# Designing a minibinder against the protease Prp

The target is the ribosomal processing cysteine protease Prp from Bacillota: MIIITVIRSDGVIKGFSVKGHAGFKPRGEDIICAAVSMLAQTALLGLGRYIKEGLSFSIDDDSGILKCALPGKLSDLEQIRAEAILETMMDGLKNLQKNYARHIRVFRRRWTPC

The starting design is a 76-residue minibinder: MIKIDVKNIKIKFEALAELFKLYSNESKEEKRELANRYIALFELAKETVKEQSKEAEKEYDKAFDEFVKKIEEELS

Predicted structure:
Amino acid sequence: MIIITVIRSDGVIKGFSVKGHAGFKPRGEDIICAAVSMLAQTALLGLGRYIKEGLSFSIDDDSGILKCALPGKLSDLEQIRAEAILETMMDGLKNLQKNYARHIRVFRRRWTPC
Amino acid sequence: MIKIDVKNIKIKFEALAELFKLYSNESKEEKRELANRYIALFELAKETVKEQSKEAEKEYDKAFDEFVKKIEEELS
């Protein structure tokens, strides 16, 4: 199962992680894994276009783990652009979950400023 | 700088297009809206891919163009 965790603060996405494997088809042939990877990685590419400093990310294809965290401060324009990118990614992921619930789950968590 | 492995980009685009075709739970209007947002996201991501290499850009463009064609055929 692929687990997506989305961290939000006051409705605004602050980061996300993707981990696991769909178990739909053998590794390397799993179309759900490929589609999730496409959505998450292109979102990261888009964020990199607009967020010049402070974008934190890691991609480990061997472990199947992808993580992204937005910087604590974004300009108003950067925030609008990041929200558009990330909510598009999330709509795609939720659409996959709606159709393939046994293979992909999207979890929501609140950002905790400790 | 964000770098993405474009080695399997064609397979990734094809997978998303195939899963898009199999969706039965969305209205035609919902699928159109999602498709438009996918296209916008992938156009944006292309700009970052251009910074990786000319070869990466060519592979991405080819796969993206095929993706758009498949999505538009599904929505026609």

The site is mostly helical. The target's Met38, Leu39, Thr42 and Leu45 form a largely nonpolar surface, neighboured by its polar Thr88, Asp91, Asn95 and Asn99. The binder covers it with helices 1 and 2 and adjoining loops.

All structures and binding changes here are computed predictions, not experimental observations. Each round modifies the best design so far, called the reference, and its substitutions carry forward only if the result becomes the new reference.

## Round 1

What does Y38T/F42V, in the binder's helix 2, do?

It is predicted to impair binding severely. In the reference, Tyr38 lies against the target's Leu39 and Gly92, and Phe42 against its Met38 and Thr42. The variant cannot be placed reliably, perhaps because short side chains leave the space of these rings unfilled.

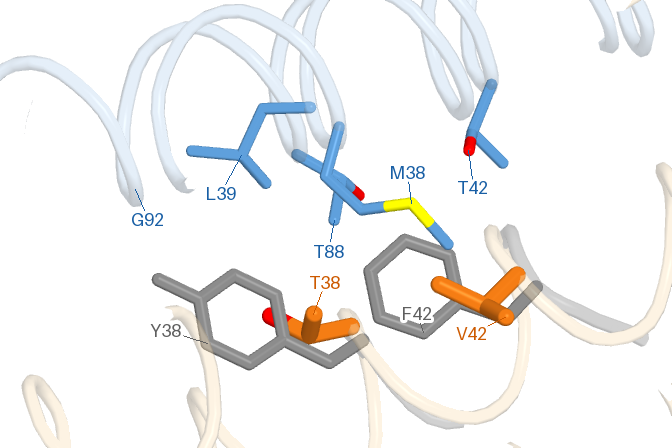
Y38T/F42V, with old side chains in gray, new ones in orange, and target Met38, Leu39, Thr42, Thr88 and Gly92 in blue. Throughout, dashed lines are the polar contacts of just the one model drawn; the discussion ignores those that don't recur across predictions.

## Round 2

How does Y60F, in helix 3, fare?

The variant scores far below the reference. Binder Tyr60 only grazes target Met38 and Thr42, and phenylalanine grazes Met38 alone. Binder Lys12 also loses packing with target Ala34 and Ser37, as does binder Leu16 with target Leu39. The hydroxyl may help position the helices, since the tyrosine's direct contacts hardly explain such a loss.

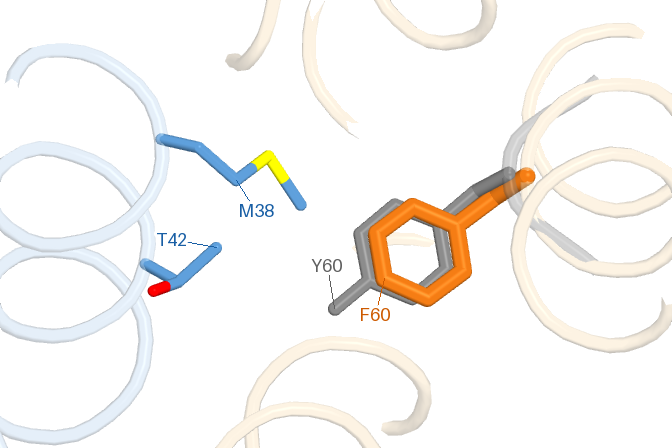
Y60F beside target Met38 and Thr42.

## Round 3

What follows from A15I/E26H/T48I, spanning helix 1, the connecting loop and helix 2?

The modelled interaction gets much weaker. Originally, binder Ala15 fits against target Ile31 and Ala34, binder Glu26 bonds to target Asn95 and Lys98, and binder Thr48 hydrogen-bonds to the target's Leu45 backbone. No dependable complex emerges afterward. Crowding and lost polar bonds are both plausible causes.

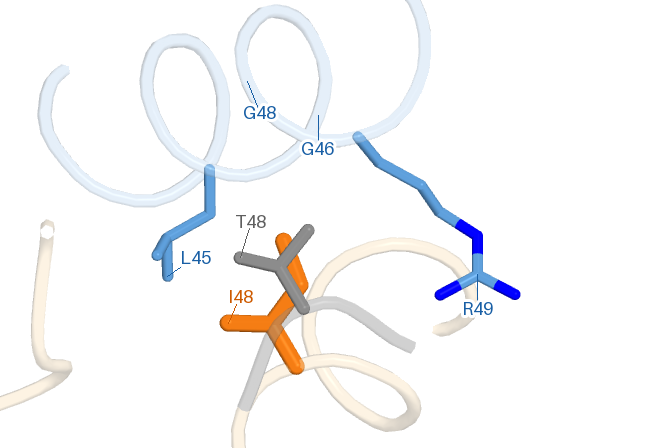
T48I near target Leu45, Gly46, Gly48 and Arg49.

## Round 4

Does L44I, in helix 2, change the prediction?

Yes, it is predicted to improve binding, and it enters the reference. Isoleucine keeps the leucine's contacts with target Gly46, Tyr50 and Ile85 but leaves Arg49, while binder Val49 now reaches target Leu45. Branching closer to the backbone may let the helix settle more snugly.

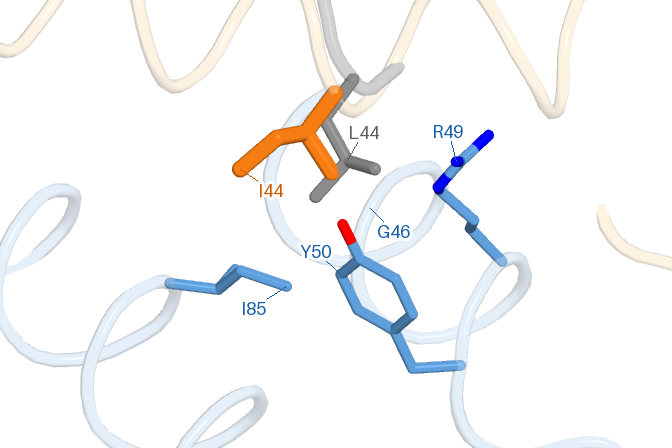
L44I among target Gly46, Arg49, Tyr50 and Ile85.

## Round 5

Where does K12L/L22I/F42H, across helices 1 and 2, leave the design?

It becomes a far poorer predicted binder, with no trustworthy placement. In the reference, Lys12 lies along target Ala34, Ser37 and Met38 and supplies hydrogen bonding that a leucine side chain cannot. Binder Leu22 merely brushes target Tyr100. Histidine at 42 may be too polar for target Met38, though no single cause is isolated.

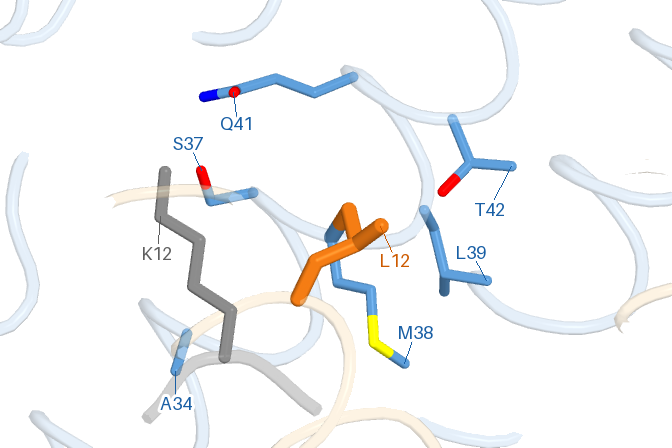
K12L with target Ala34, Ser37, Met38 and Gln41.

## Round 6

What is the effect of I44R/A45G/E47D, all in helix 2?

Predicted binding is heavily impaired. The binder's Ile44 normally meets target Gly46, Tyr50 and Ile85, its Ala45 meets target Thr42 and Leu45, and its Glu47 meets target Arg49. The new contacts are too uncertain to read. Arginine brings charge to a mostly nonpolar patch, and glycine may loosen the helix.

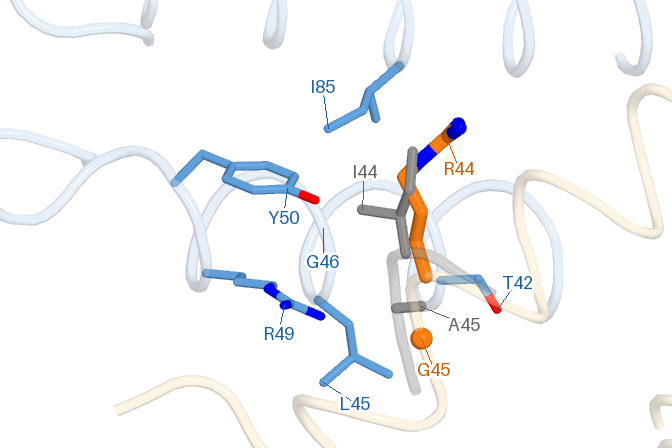
I44R/A45G facing target Thr42, Leu45, Gly46, Arg49, Tyr50 and Ile85.

## Round 7

How does the design respond to L22G/Y23A, where helix 1 ends?

The modelled interaction gets stronger, and both substitutions are kept. Binder Ala23 gives up the tyrosine's contacts with target Asn95 and Leu96 while still touching Asn99. In exchange, the binder's backbone gains hydrogen bonds, from Gly22 and Leu19 to target Tyr100 and from Ser24 to target Asn99. Smaller side chains apparently let the main chain approach.

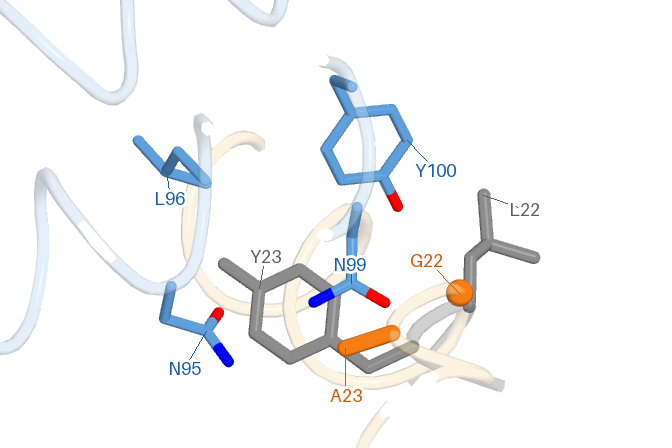
L22G/Y23A alongside target Asn95, Leu96, Asn99 and Tyr100.

## Round 8

What does E18Y, in helix 1, bring?

The variant scores about level with the reference, which stands. Binder Glu18 skims target Ile31 and Tyr100, whereas tyrosine rests more fully against Ile31. This position is probably too peripheral for the added packing to matter.

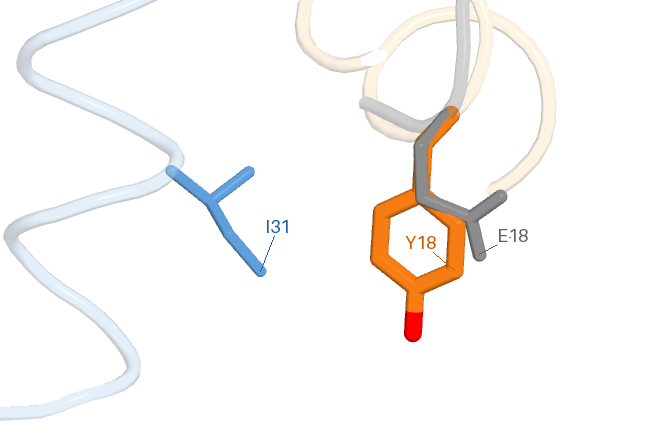
E18Y next to target Ile31.

## Round 9

How does L16V, also in helix 1, compare?

It gives a poorer predicted binder. Leucine reaches target Ala35 and Leu39, while the shorter valine touches Ala35 and Met38. Helix 2 gains some packing, but binder Arg37 loses its hydrogen bond to target Thr88, and binder Lys12 its packing with target Ser37. Leucine's reach seems to seat the binder better.

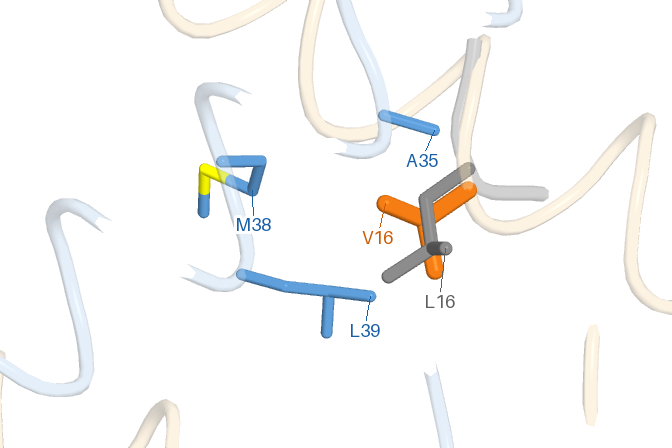
L16V opposite target Ala35, Met38 and Leu39.

## Round 10

What happens with F42V/Y60T, in helices 2 and 3?

The design scores far below the reference. Binder Phe42 covers target Met38 and Thr42, with binder Tyr60 at their fringe, and without these rings no convincing arrangement appears. Shrinking both may hollow out the packing where the binder's core meets the interface.

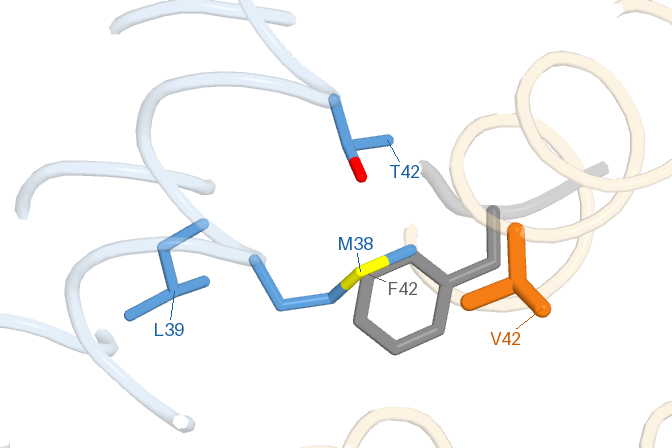
F42V over target Met38, Leu39 and Thr42.

## Round 11

How does F42H/T48I, within helix 2, turn out?

The pair is predicted to impair binding greatly, and the binder's position becomes uncertain. Histidine offers target Met38 a smaller, more polar ring, while isoleucine lacks the hydroxyl that binder Thr48 presents to the target's Leu45 backbone. Both substitutions appear in earlier losses, but neither is tested alone.

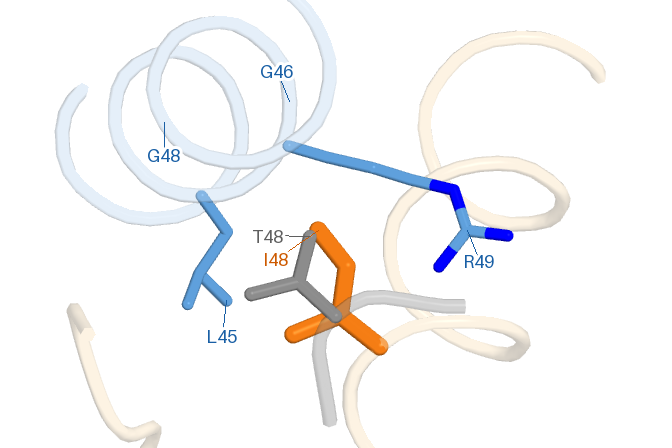
T48I shown with target Leu45, Gly46, Gly48 and Arg49.

## Round 12

What comes of L16E/A23N, in helix 1 and the following loop?

The modelled interaction weakens sharply. Binder Glu16 still touches target Ala35 and Leu39, probably at the cost of burying a charge. Binder Asn23 adds hydrogen bonds to target Asn95 and Asn99, yet the binder's Leu19, Ser24 and Asn25 lose backbone bonds to target Tyr100 or Asn99.

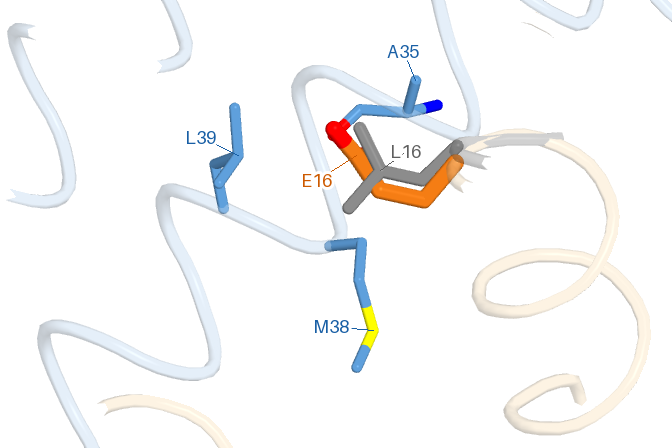
L16E against target Ala35, Met38 and Leu39.

## Round 13

How does I2V/E26M/A45Q, involving the N-terminus, connecting loop and helix 2, perform?

It is a much poorer predicted binder. Binder Val2 retains target Leu45 and Phe57 but loses Leu44. Methionine at 26 forfeits the salt bridge to target Lys98. Binder Gln45 gains a hydrogen bond to target Thr42, but its bulk may displace the helix: binder Ile44 leaves target Gly46, and binder Thr48 loses its bond to the target backbone.

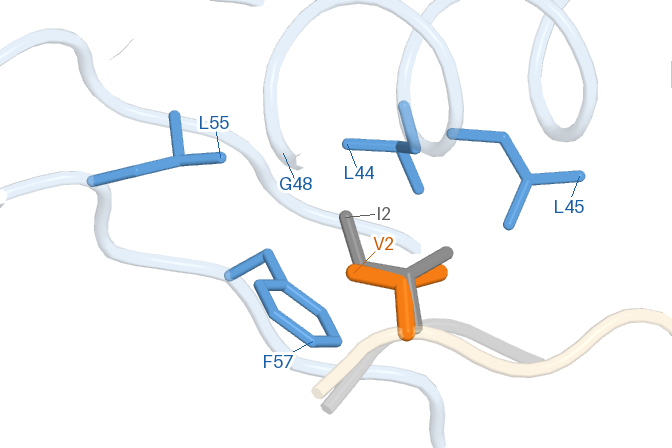
I2V near target Leu44, Leu45, Leu55 and Phe57.

## Round 14

Does E18K/I44V, in helices 1 and 2, shift the result?

Predicted binding is essentially unchanged, so the reference stays. Binder Lys18 leans on target Ile31, and binder Val44 keeps target Gly46 and Tyr50 while falling short of Ile85. Both positions seem to allow some latitude, although opposing effects could cancel.

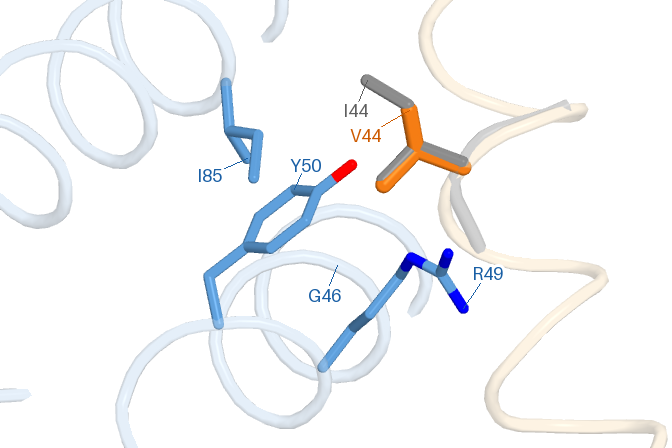
I44V beside target Gly46, Arg49, Tyr50 and Ile85.

## Round 15

What results from G22P/R37Q, at the end of helix 1 and within helix 2?

The variant scores far below the reference. Proline loses the glycine's backbone bond to target Tyr100, and those from binder Leu19 and Ser24 vanish too. At 37, glutamine only brushes target Thr88 and Asp91, where arginine makes a hydrogen bond and a salt bridge, respectively. Backbone strain, lost charge pairing or both could be responsible.

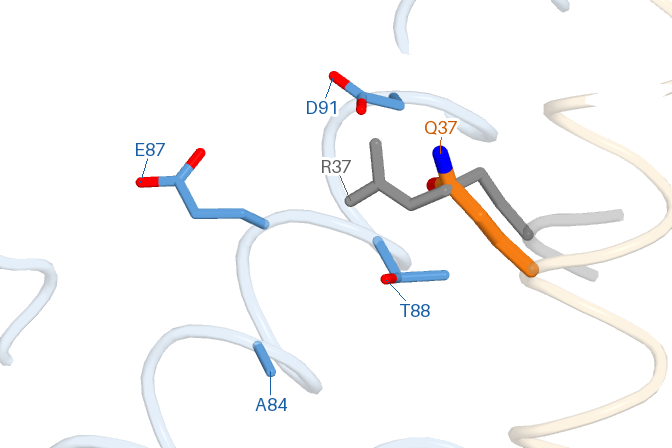
R37Q facing target Ala84, Glu87, Thr88 and Asp91.

## Round 16

What does N8H/K12Y/N25K, in helix 1 and the connecting loop, do?

It yields a better predicted binder, which becomes the reference. Binder Tyr12 preserves packing with target Ala34, Ser37 and Met38 and hydrogen-bonds to Gln41 instead of Ser37. Binder Lys25 keeps the backbone bonds and adds packing against target Asn99, while position 8 makes no lasting contact either way.

Elsewhere, binder Leu41 gains target Ile85, binder Ile9 leaves target Met38, and binder Glu26 loses its salt bridge. The ring and added packing may outweigh these losses, but the credit cannot be divided.

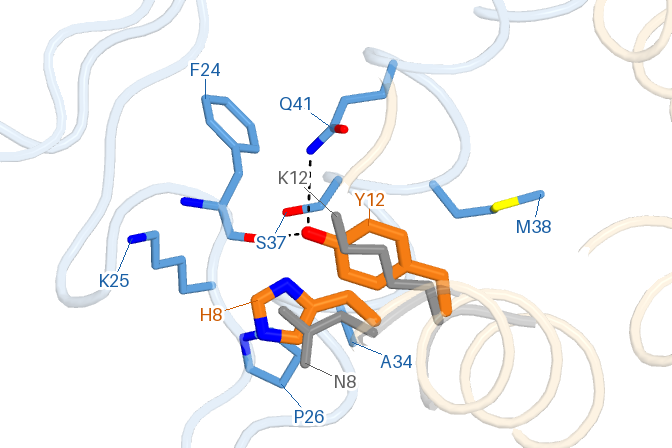
N8H/K12Y with target Phe24, Lys25, Pro26, Ala34, Ser37, Met38 and Gln41.

## Round 17

How does L19Y/L34Y, in helices 1 and 2, fare?

The modelled interaction gets far weaker. Binder Leu19 nestles among target Ile31, Ile32, Leu96 and Tyr100, and binder Leu34 lies against target Asp91 and Asn95. The variant finds no reliable fit, suggesting that at least one site lacks room for tyrosine.

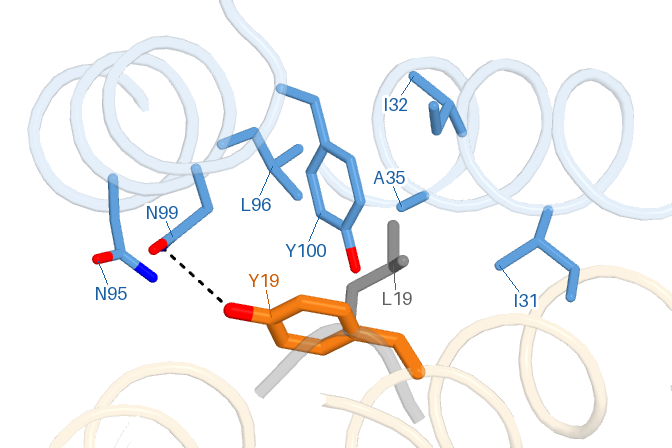
L19Y among target Ile31, Ile32, Leu96 and Tyr100.

## What the predictions favor

The best design carries N8H/K12Y/L22G/Y23A/N25K/L44I and is a far better predicted binder than the start, with a confidently modelled interface.

Its sequence is: MIKIDVKHIKIYFEALAELFKGASKESKEEKRELANRYIALFEIAKETVKEQSKEAEKEYDKAFDEFVKKIEEELS

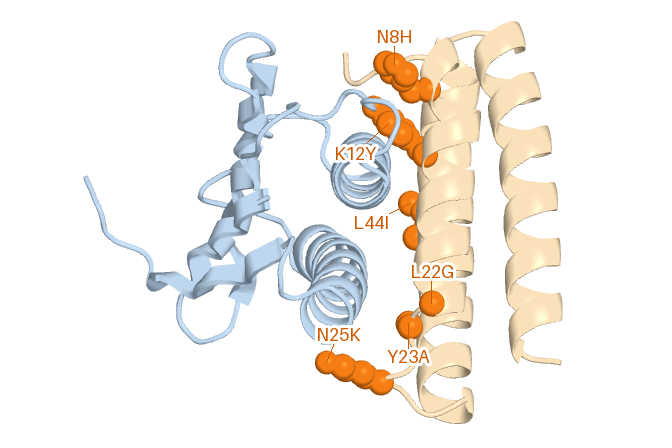
The final complex, with the target in pale blue, the binder in pale orange and side chains that differ from the start as orange spheres.

The predictions favor a nonpolar centre on the binder: leucines at 16 and 19, aromatic rings at 38 and 42, and Leu41 beside them. Isoleucine is preferred to leucine at 44, where valine appears tolerable. Behind this face, tyrosine is strongly preferred to phenylalanine at 60, whereas position 18 accepts varied chemistry.

Around the centre, the favored design pairs its Tyr12 with target Gln41, its Arg37 with target Thr88 and Asp91, and its Thr48 with the target's Leu45 backbone. Glycine at 22 and alanine at 23 together appear to allow backbone bonding to target Asn99 and Tyr100.

The predictions discourage shortening binder Leu16. On the less direct evidence of combined substitutions, they also discourage charge at binder positions 16 or 44, smaller or more polar residues at 38 and 42, extra bulk at 15, 19 or 45, proline at 22, and replacing Arg37 or Thr48.